Interviewer: How does an antibody grip a helical surface that mixes greasy side chains with charged ones? That is the problem posed by this site on a Vibrio chorismate mutase.

The target sequence is: MARQTHHLDNVIARLLRDRGLIKHEIESYLKREVYHLQPNEIAKVKKYAMHFGLDAQGKLIEEILEIRRESLIHKLTHSAIETKPLSVA

The starting antibody Fv is: VH: QVQLVESGPEMRKPGESLKISCKTSGYLSSKYDIAWVRQLPGKGLQWMGIISLKDGETRYHPSVQGHVTMSTDSSLTTAYLQWSSLKASDTGIYYCARQDKLADNDHILSSWGQGTLVTVSS VL: DIQLTQSPDSLAVSLGERATINCKSSQSLFNSGNNKNYLAWYQHKSGQPPKLLFFWADFRGSGVSDRFSGSGSGTDFTLTIDNLQAEDVALYYCQHSYGSISNFGQGTKLEIK

Predicted complex (target, then binder):
């Protein structure tokens, strides 16, 4: 049984399929662009966990992922098709 | 998950002022748009306008422009809707909702507060 | 100013059957810049806040059952509920999300026959 998928991951996947990406490429994109935290995000999570406790850590991570998902969706609705990481502002 | 918590029910007489609130939650102090949507008795949903929690910028539906004011607090985490002079026809339920910006000029309302009942009677 | 007209104003459908709700826009909601139709659907049950069902006509909202589907383009849009259940009794609204302001349709009341 697979893990539950966030509904915005399904939106991103659909937008990528419409741009011609296949399943493996879409999975790699999501892992890289949504789920792989950057060093500054990791530092922010650690700082907030020290201040607000470990229970807040999961909620903070979910907020980071949500912001990333929305930013990627916005970019995908206005950008040319890219198969490379969306790593630059 | 970001939550929207609205202030409690209000009872007023015509001509009185009122300010209701919609507090956002989150550890990142996220900045997004808050829409206000009302349902008057026997009526459907009516989009009233939005306020940006990034900079306090507002846009009103023409049907309520000049009658209500939207604002935010200095920390940009709470949206307010206020009347300087209530009318009996303002009686209704007032929702705040997070307006997603998945594309430019989107008004997608993905998360909603629980609603504030406003009763204005003489 | 874009106006939305829903049809019917109310309908009664037997449990397990299909309900169909239409929304017509006074202007096209299609954005050629991103190929999206800026039309959303909401469910509003008594005593609860509205719930987003679809955006961009047929993109499914969070926690929305596969029994629901959105379709249409331009000015004509449809919400379909298959295998109707008692918990689907609600008011349903379309909303345009195109331009500087937004409007809802007048709403459609769905009841069990």
């Amino acid at each position: 049984m697979a893990r539950q998928t966030h509904h915005l991951d399904n939106v991103i996947a659909r937008l990528l399929r419409d741009r011609g990406l296949i399943k493996h490429e879409i999975e790699s994109y999501l892992k890289r662009e949504v789920y792989h935290l950057q060093p500054n995000e990791i530092a922010k999570v650690k700082k907030y966990a020290m201040h607000f406790g470990l229970d807040a850590q999961g909620k903070l991570i979910e907020e980071i992922l949500e912001i990333r998902r929305e930013s990627l969706i916005h970019k995908l609705t206005h950008s040319a098709i890219e198969t490379k990481p969306l790593s630059v502002a | 998950q970001v939550q929207l918590v609205e202030s409690g029910p209000e009872m007023r007489k015509p001509g009185e002022s009122l300010k209701i609130s919609c507090k956002t939650s989150g550890y990142l102090s996220s900045k997004y748009d808050i829409a206000w949507v009302r349902q008057l008795p026997g009526k459907g949903l009516q989009w009233m306008g939005i306020i940006s929690l990034k900079d306090g910028e507002t846009r009103y539906h023409p049907s309520v422009q000049g009658h209500v004011t939207m604002s935010t607090d200095s920390s940009l985490t709470t949206a307010y809707l206020q009347w300087s002079s209530l009318k009996a026809s303002d009686t209704g339920i007032y929702y705040c909702a997070r307006q997603d910006k998945l594309a430019d000029n989107d008004h997608i309302l993905s998360s909603w507060g629980q609603g504030t009942l406003v009763t204005v009677s003489s | 100013d874009i106006q939305l007209t829903q049809s019917p104003d109310s309908l009664a459908v037997s449990l397990g059957e299909r309900a169909t709700i239409n929304c017509k826009s006074s202007q096209s909601l299609f954005n050629s810049g991103n190929n999206k139709n800026y039309l959303a659907w909401y469910q509003h049950k008594s005593g609860q806040p509205p719930k987003l069902l679809f955006f961009w006509a047929d993109f499914r909202g969070s926690g929305v059952s596969d029994r629901f589907s959105g379709s249409g383009s331009g000015t004509d849009f449809t919400l379909t509920i298959d295998n109707l259940q008692a918990e689907d009794v609600a008011l349903y609204y379309c909303q345009h999300s195109y331009g500087s302001i937004s409007n809802f349709g007048q709403g459609t009341k769905l009841e069990i026959k």

Designer: It has to cover leucines, isoleucines and a valine while accommodating the glutamates and arginine among them. The structures and effects described here come from a prediction model and may not reflect real binding. Numbering is sequential along each chain, and antibody residues are marked heavy or light.

Interviewer: With the starting design as the reference, describe the predicted effect of heavy Arg98Asn plus light Asp58Tyr. The old residues form salt bridges with target Glu70 and Arg14, respectively.

Designer: Predicted affinity falls sharply, and the mutant has no reliable pose. Losing both charge pairs is the likely cause, though their shares can't be separated.

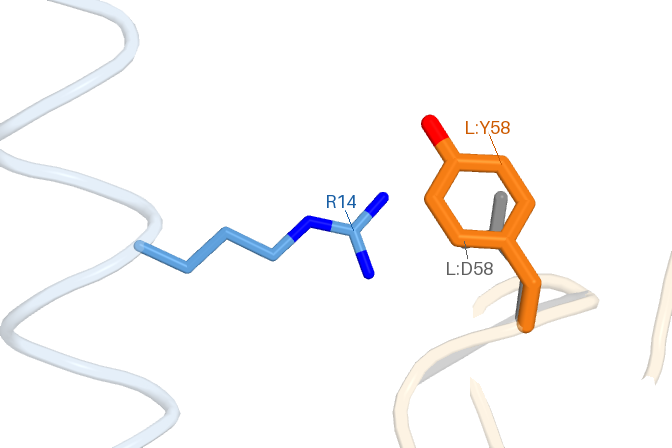
Light Asp58Tyr near target Arg14, with the old side chain gray, the new one orange and target residues blue. In every panel, a dashed line is a polar contact in that particular model; the text counts only contacts that most of the models share.

Interviewer: In CDR-H3, heavy Leu102 rests against target Glu70 and Ile73, and its backbone hydrogen-bonds to His74 and Thr77. Does Leu102Val do anything to predicted binding?

Designer: Yes, it weakens it greatly, leaving the pose uncertain. Valine is shorter and branches next to the backbone, so it probably can't fill the same space.

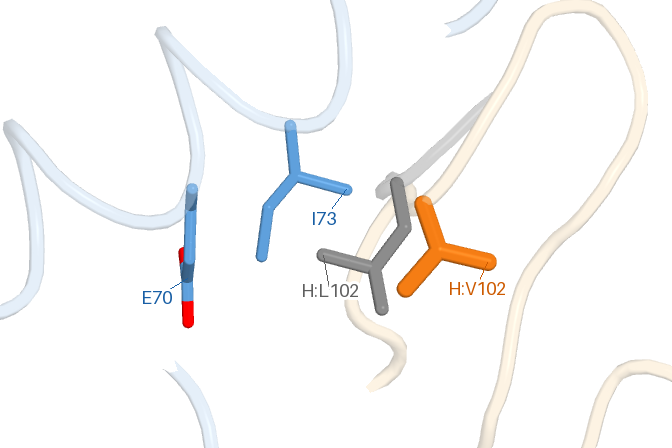
Heavy Leu102Val near target Glu70 and Ile73.

Interviewer: Heavy Gln99 has no lasting target contact, and heavy Lys101 only grazes target His74. Do Gln99Glu and Lys101His together impair predicted binding?

Designer: Yes, severely, and no convincing pose emerges. The old contacts don't explain it, though a more negative loop may suit this acidic stretch poorly.

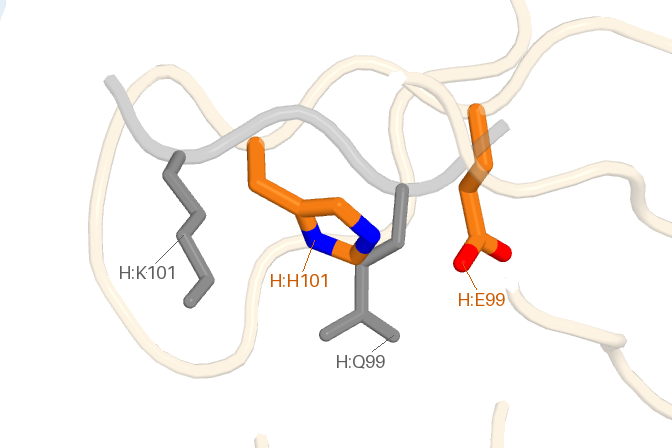
Heavy Gln99Glu and Lys101His, with no target residue close enough to draw.

Interviewer: Light Lys36, in CDR-L1, just brushes target Leu15. How is predicted binding affected by Lys36Leu?

Designer: Positively, so this mutant becomes the reference. Leucine packs against target Thr77, whose backbone gains a hydrogen bond from light Asn34, although heavy Tyr27 loses touch with target Tyr48. Trading a little-used charge for nonpolar contact probably helps.

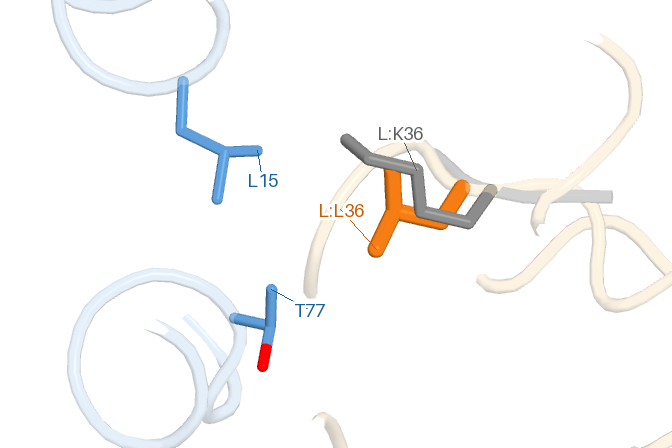
Light Lys36Leu with target Leu15 and Thr77.

Interviewer: Light Phe59, in CDR-L2, covers target Val11, Arg14 and Leu15. Describe what Phe59Arg does to predicted affinity.

Designer: It drops steeply, with no dependable pose. The change presumably strips the patch of its aromatic cover while putting a positive charge beside target Arg14.

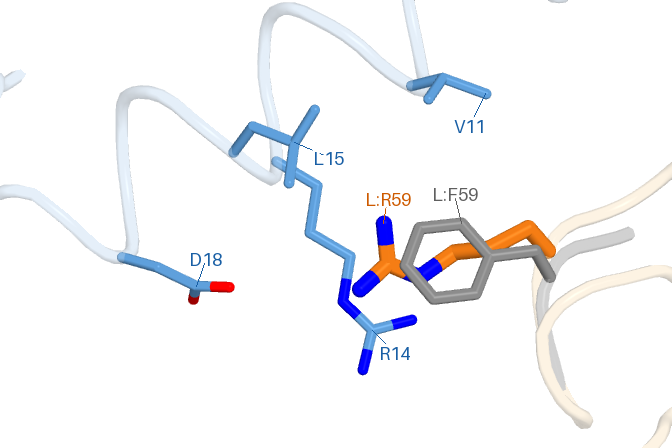
Light Phe59Arg near target Val11, Arg14, Leu15 and Asp18.

Interviewer: Does light Phe59Ile, over the same patch, alter predicted binding?

Designer: Yes, it is much weaker, and the pose is again doubtful. Being hydrophobic seems insufficient without the ring's broad, flat shape.

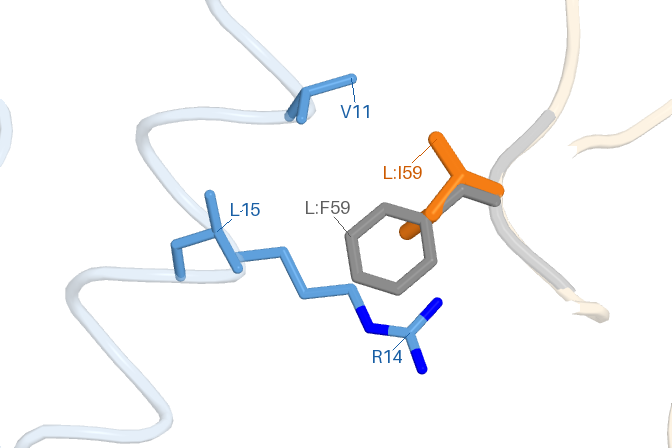
Light Phe59Ile near target Val11, Arg14 and Leu15.

Interviewer: Heavy Ala103 sits at the fringe of target His74 and Thr77. Does Ala103Leu impair predicted binding?

Designer: Yes, badly, and the model can't place the antibody with confidence. There may be no room for a larger side chain.

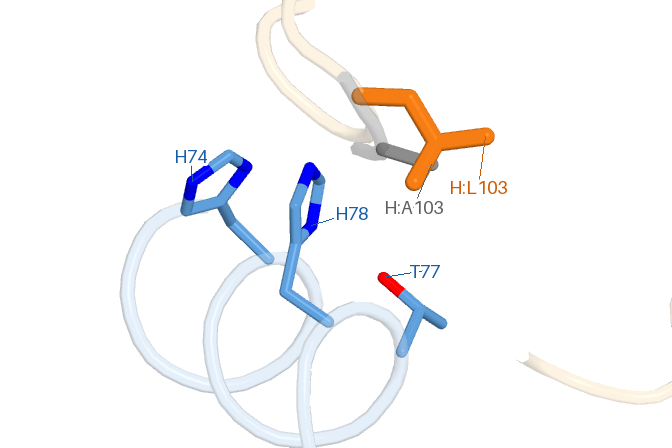
Heavy Ala103Leu near target His74, Thr77 and His78.

Interviewer: In CDR-H1, heavy Tyr27 lies against target Phe52, Ala56, Lys59, Leu60 and Glu63, with a backbone hydrogen bond to Glu63. How does Tyr27Glu affect predicted binding?

Designer: Negatively. Glutamate keeps the backbone bond and adds a hydrogen bond to target Tyr48, but most of the packing goes. Its charge also sits close to target Glu63, which probably adds to the cost.

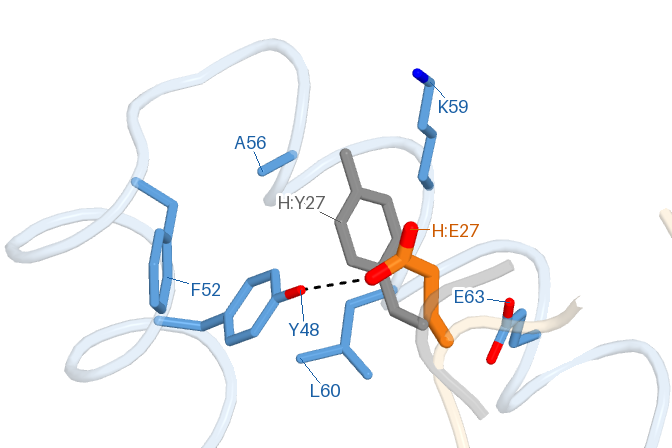
Heavy Tyr27Glu among target Tyr48, Phe52, Ala56, Lys59, Leu60 and Glu63.

Interviewer: Return to light Phe59, on target Val11, Arg14 and Leu15. Describe predicted affinity with Phe59Asp.

Designer: It falls. Aspartate touches target Val11 and pairs with Arg14, but loses Leu15. Light Asp58 gives up its own bridge to Arg14, and light Asn34 its bond to target Thr77. The new salt bridge seems merely to replace an existing one.

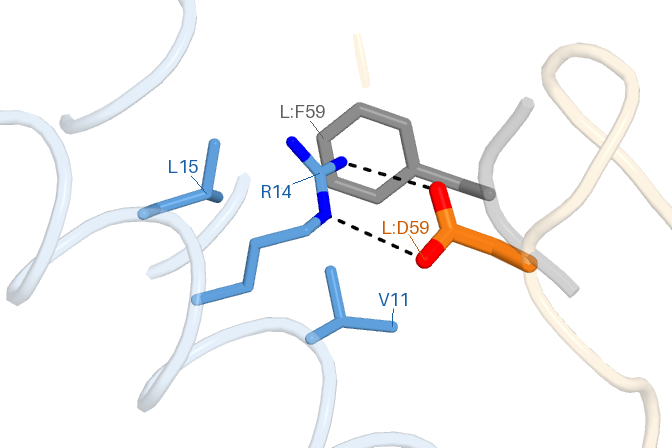
Light Phe59Asp with target Val11, Arg14 and Leu15.

Interviewer: Light Ser62 leans on target His7. Does Ser62Arg do anything to predicted binding?

Designer: Not really, so the reference stays. Arginine keeps that contact and hydrogen-bonds to target His6, but a bond at the rim, competing with water, may be worth little.

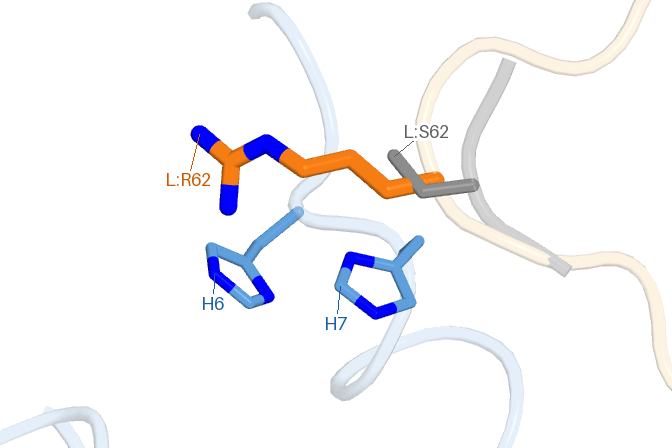
Light Ser62Arg with target His6 and His7.

Interviewer: Heavy Asp100 lies close to target Glu70, which is also negative. Does Asp100Ala impair predicted binding?

Designer: No, it improves it, and this is the new reference. Alanine hardly contacts Glu70, so relief of repulsion is the likely reason. Heavy Lys31 also now packs against target Ile67, and heavy Tyr32 hydrogen-bonds to target Glu63.

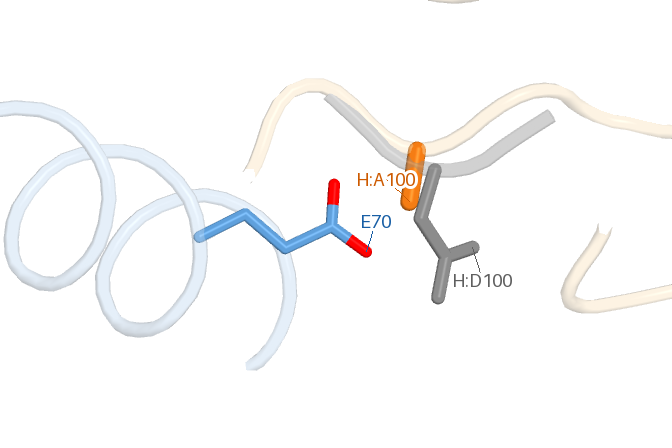
Heavy Asp100Ala beside target Glu70.

Interviewer: Heavy Lys31 touches target Ile67, and light Leu36 touches target Thr77. How does predicted binding respond to Lys31Glu plus Leu36Arg?

Designer: Very negatively. The antibody docks differently, with heavy Glu31 making no stable contact and light Arg36 pairing with target Glu63. Either new charge could have upset the original fit.

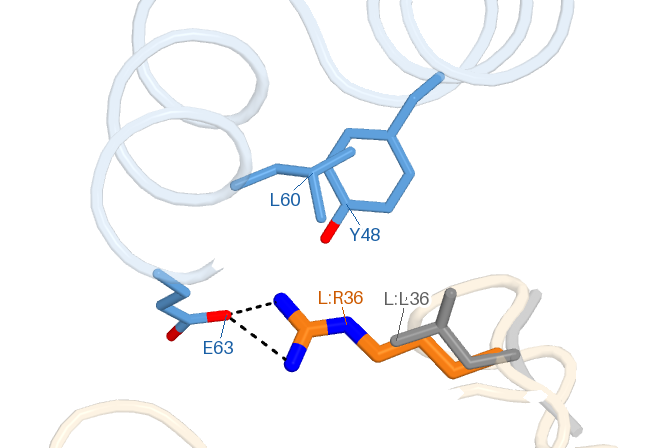
Light Leu36Arg with target Tyr48, Leu60 and Glu63.

Interviewer: Heavy Asp104 hydrogen-bonds to target His74 and His78, while light Asp58 pairs with target Arg14. Describe predicted affinity with Asp104Asn plus Asp58Asn.

Designer: It falls a long way. The pose shifts, taking heavy Asn104 to target Glu63 and leaving light Asn58 loosely near target Asn40, Glu41 and Lys44. Asparagine preserves shape, so charge probably matters at one or both positions.

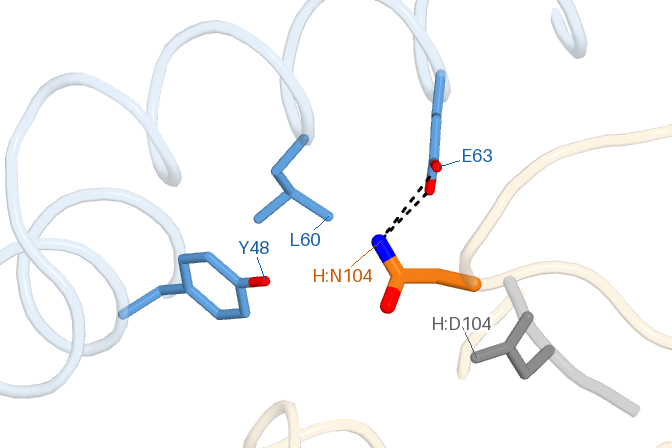
Heavy Asp104Asn with target Tyr48, Leu60 and Glu63.

Interviewer: Does light Phe59Leu, on that Val11, Arg14 and Leu15 patch of the target, make any difference to predicted binding?

Designer: Yes, it weakens it. Leucine holds Val11 and Arg14 but misses Leu15. It costs less than isoleucine did, perhaps because it branches farther out, yet the ring still appears to fit best.

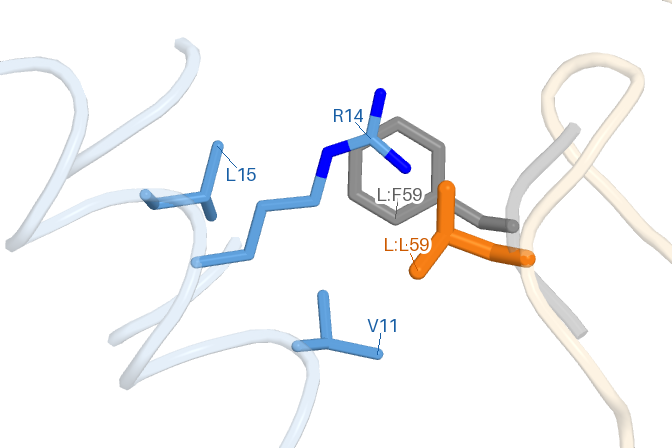
Light Phe59Leu with target Val11, Arg14 and Leu15.

Interviewer: Heavy Leu28 nestles among target Leu60, Glu63, Ile64 and Ile67, its backbone bonded to Glu63. Does Leu28Phe impair predicted binding?

Designer: No, it is left intact, and the reference stands. Phenylalanine makes the same contacts, while heavy Tyr32 loses some packing. The extra bulk seems tolerated but unrewarded.

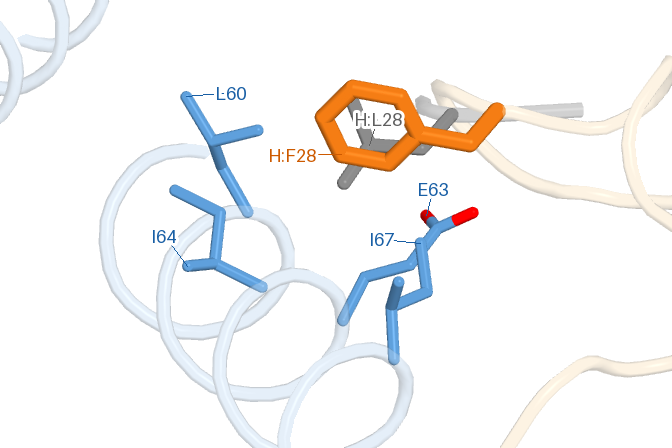
Heavy Leu28Phe among target Leu60, Glu63, Ile64 and Ile67.

Interviewer: Heavy Lys31 rests on target Ile67, and heavy Leu102 on target Glu70 and Ile73. How is predicted binding affected by Lys31Tyr plus Leu102Met?

Designer: Positively, and both changes enter the reference. Tyrosine keeps the Ile67 contact and adds a hydrogen bond to Glu70. Methionine retains leucine's packing and its backbone bond to target Thr77, though not the one to His74. Tyrosine's dual role and methionine's flexible reach are both plausible reasons, and neither can be credited alone.

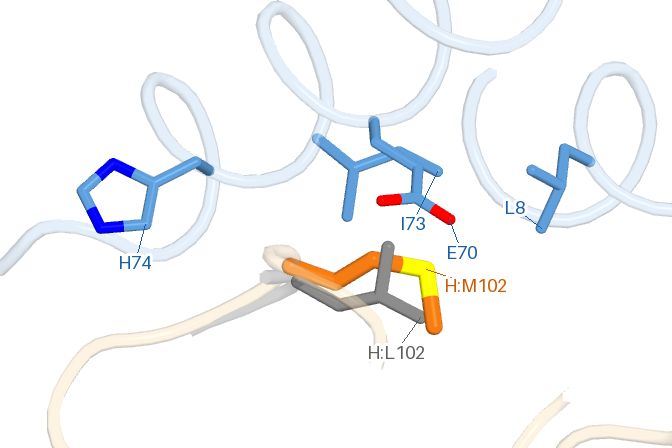
Heavy Leu102Met with target Leu8, Glu70, Ile73 and His74.

Interviewer: Describe predicted affinity when heavy Asp104, the partner of target His74 and His78, changes alone, as Asp104Thr.

Designer: It plunges. The antibody takes another pose, where threonine only skims target Glu63. This suggests that the aspartate's bonds to the histidines help fix the orientation.

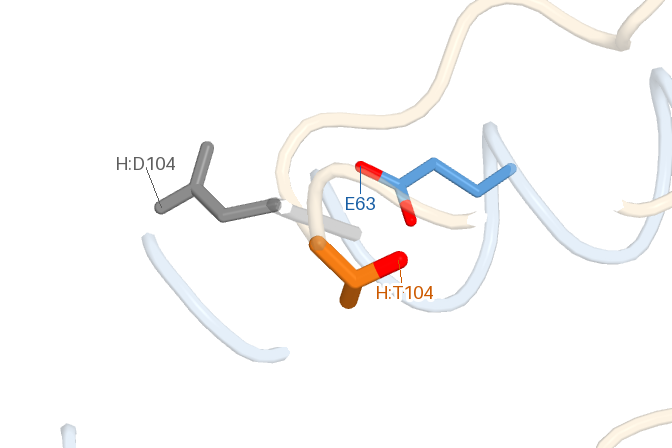
Heavy Asp104Thr near target Glu63.

Interviewer: Heavy Leu28 still sits among target Leu60, Glu63, Ile64 and Ile67, and light Gly33 grazes target Ser79. Does Leu28Phe plus Gly33Asp do anything to predicted binding?

Designer: Not really, so neither is kept. Phenylalanine again reproduces leucine's contacts, and aspartate just brushes target Ala80, probably too peripheral to matter.

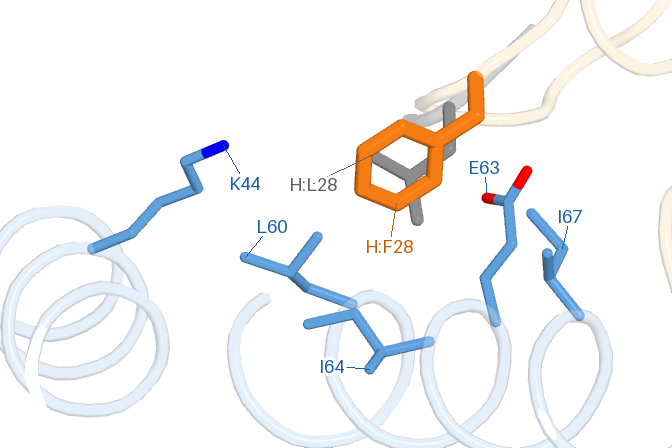
Heavy Leu28Phe with target Lys44, Leu60, Glu63, Ile64 and Ile67.

Interviewer: Which design comes out best overall?

Designer: The one carrying light Lys36Leu with heavy Asp100Ala, Lys31Tyr and Leu102Met. It is predicted to bind far better than the start, with a confidently modelled interface.

Its sequence is: VH: QVQLVESGPEMRKPGESLKISCKTSGYLSSYYDIAWVRQLPGKGLQWMGIISLKDGETRYHPSVQGHVTMSTDSSLTTAYLQWSSLKASDTGIYYCARQAKMADNDHILSSWGQGTLVTVSS VL: DIQLTQSPDSLAVSLGERATINCKSSQSLFNSGNNLNYLAWYQHKSGQPPKLLFFWADFRGSGVSDRFSGSGSGTDFTLTIDNLQAEDVALYYCQHSYGSISNFGQGTKLEIK

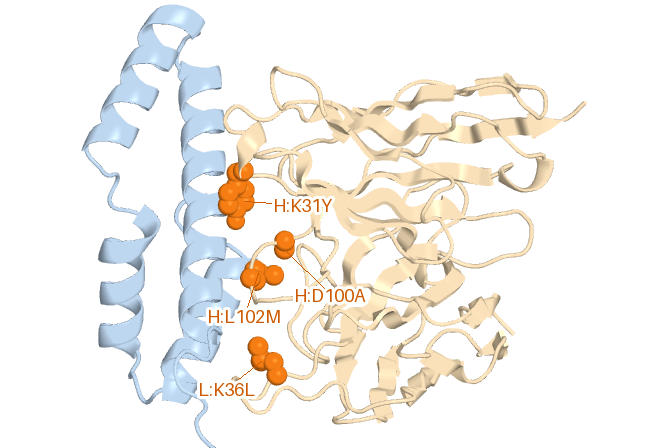
The final complex, with the target pale blue, the antibody pale orange and the changed side chains as orange spheres.

Interviewer: What does this target want from a binder?

Designer: The predictions favor nonpolar cover held in place by well-matched polar groups. That means an aromatic ring at heavy 27 against target Lys59 and Leu60, leucine or phenylalanine at heavy 28 against Ile64 and Ile67, and phenylalanine at light 59 over Val11 and Arg14. Heavy 102 suits a long hydrophobic side chain against target Ile73, with methionine doing well alongside heavy Tyr31, and light 36 suits leucine against target Thr77.

They also favor keeping heavy Asp104 at the target's His74 and His78. Heavy Arg98 and light Asp58 look worth preserving for their salt bridges, although each changes only in paired mutants. What to avoid, on these predictions, is an acid at heavy 27 or 100 beside the target's glutamates, bulk at heavy 103, a short branched residue at heavy 102, and trading a well-seated ring for a new polar bond.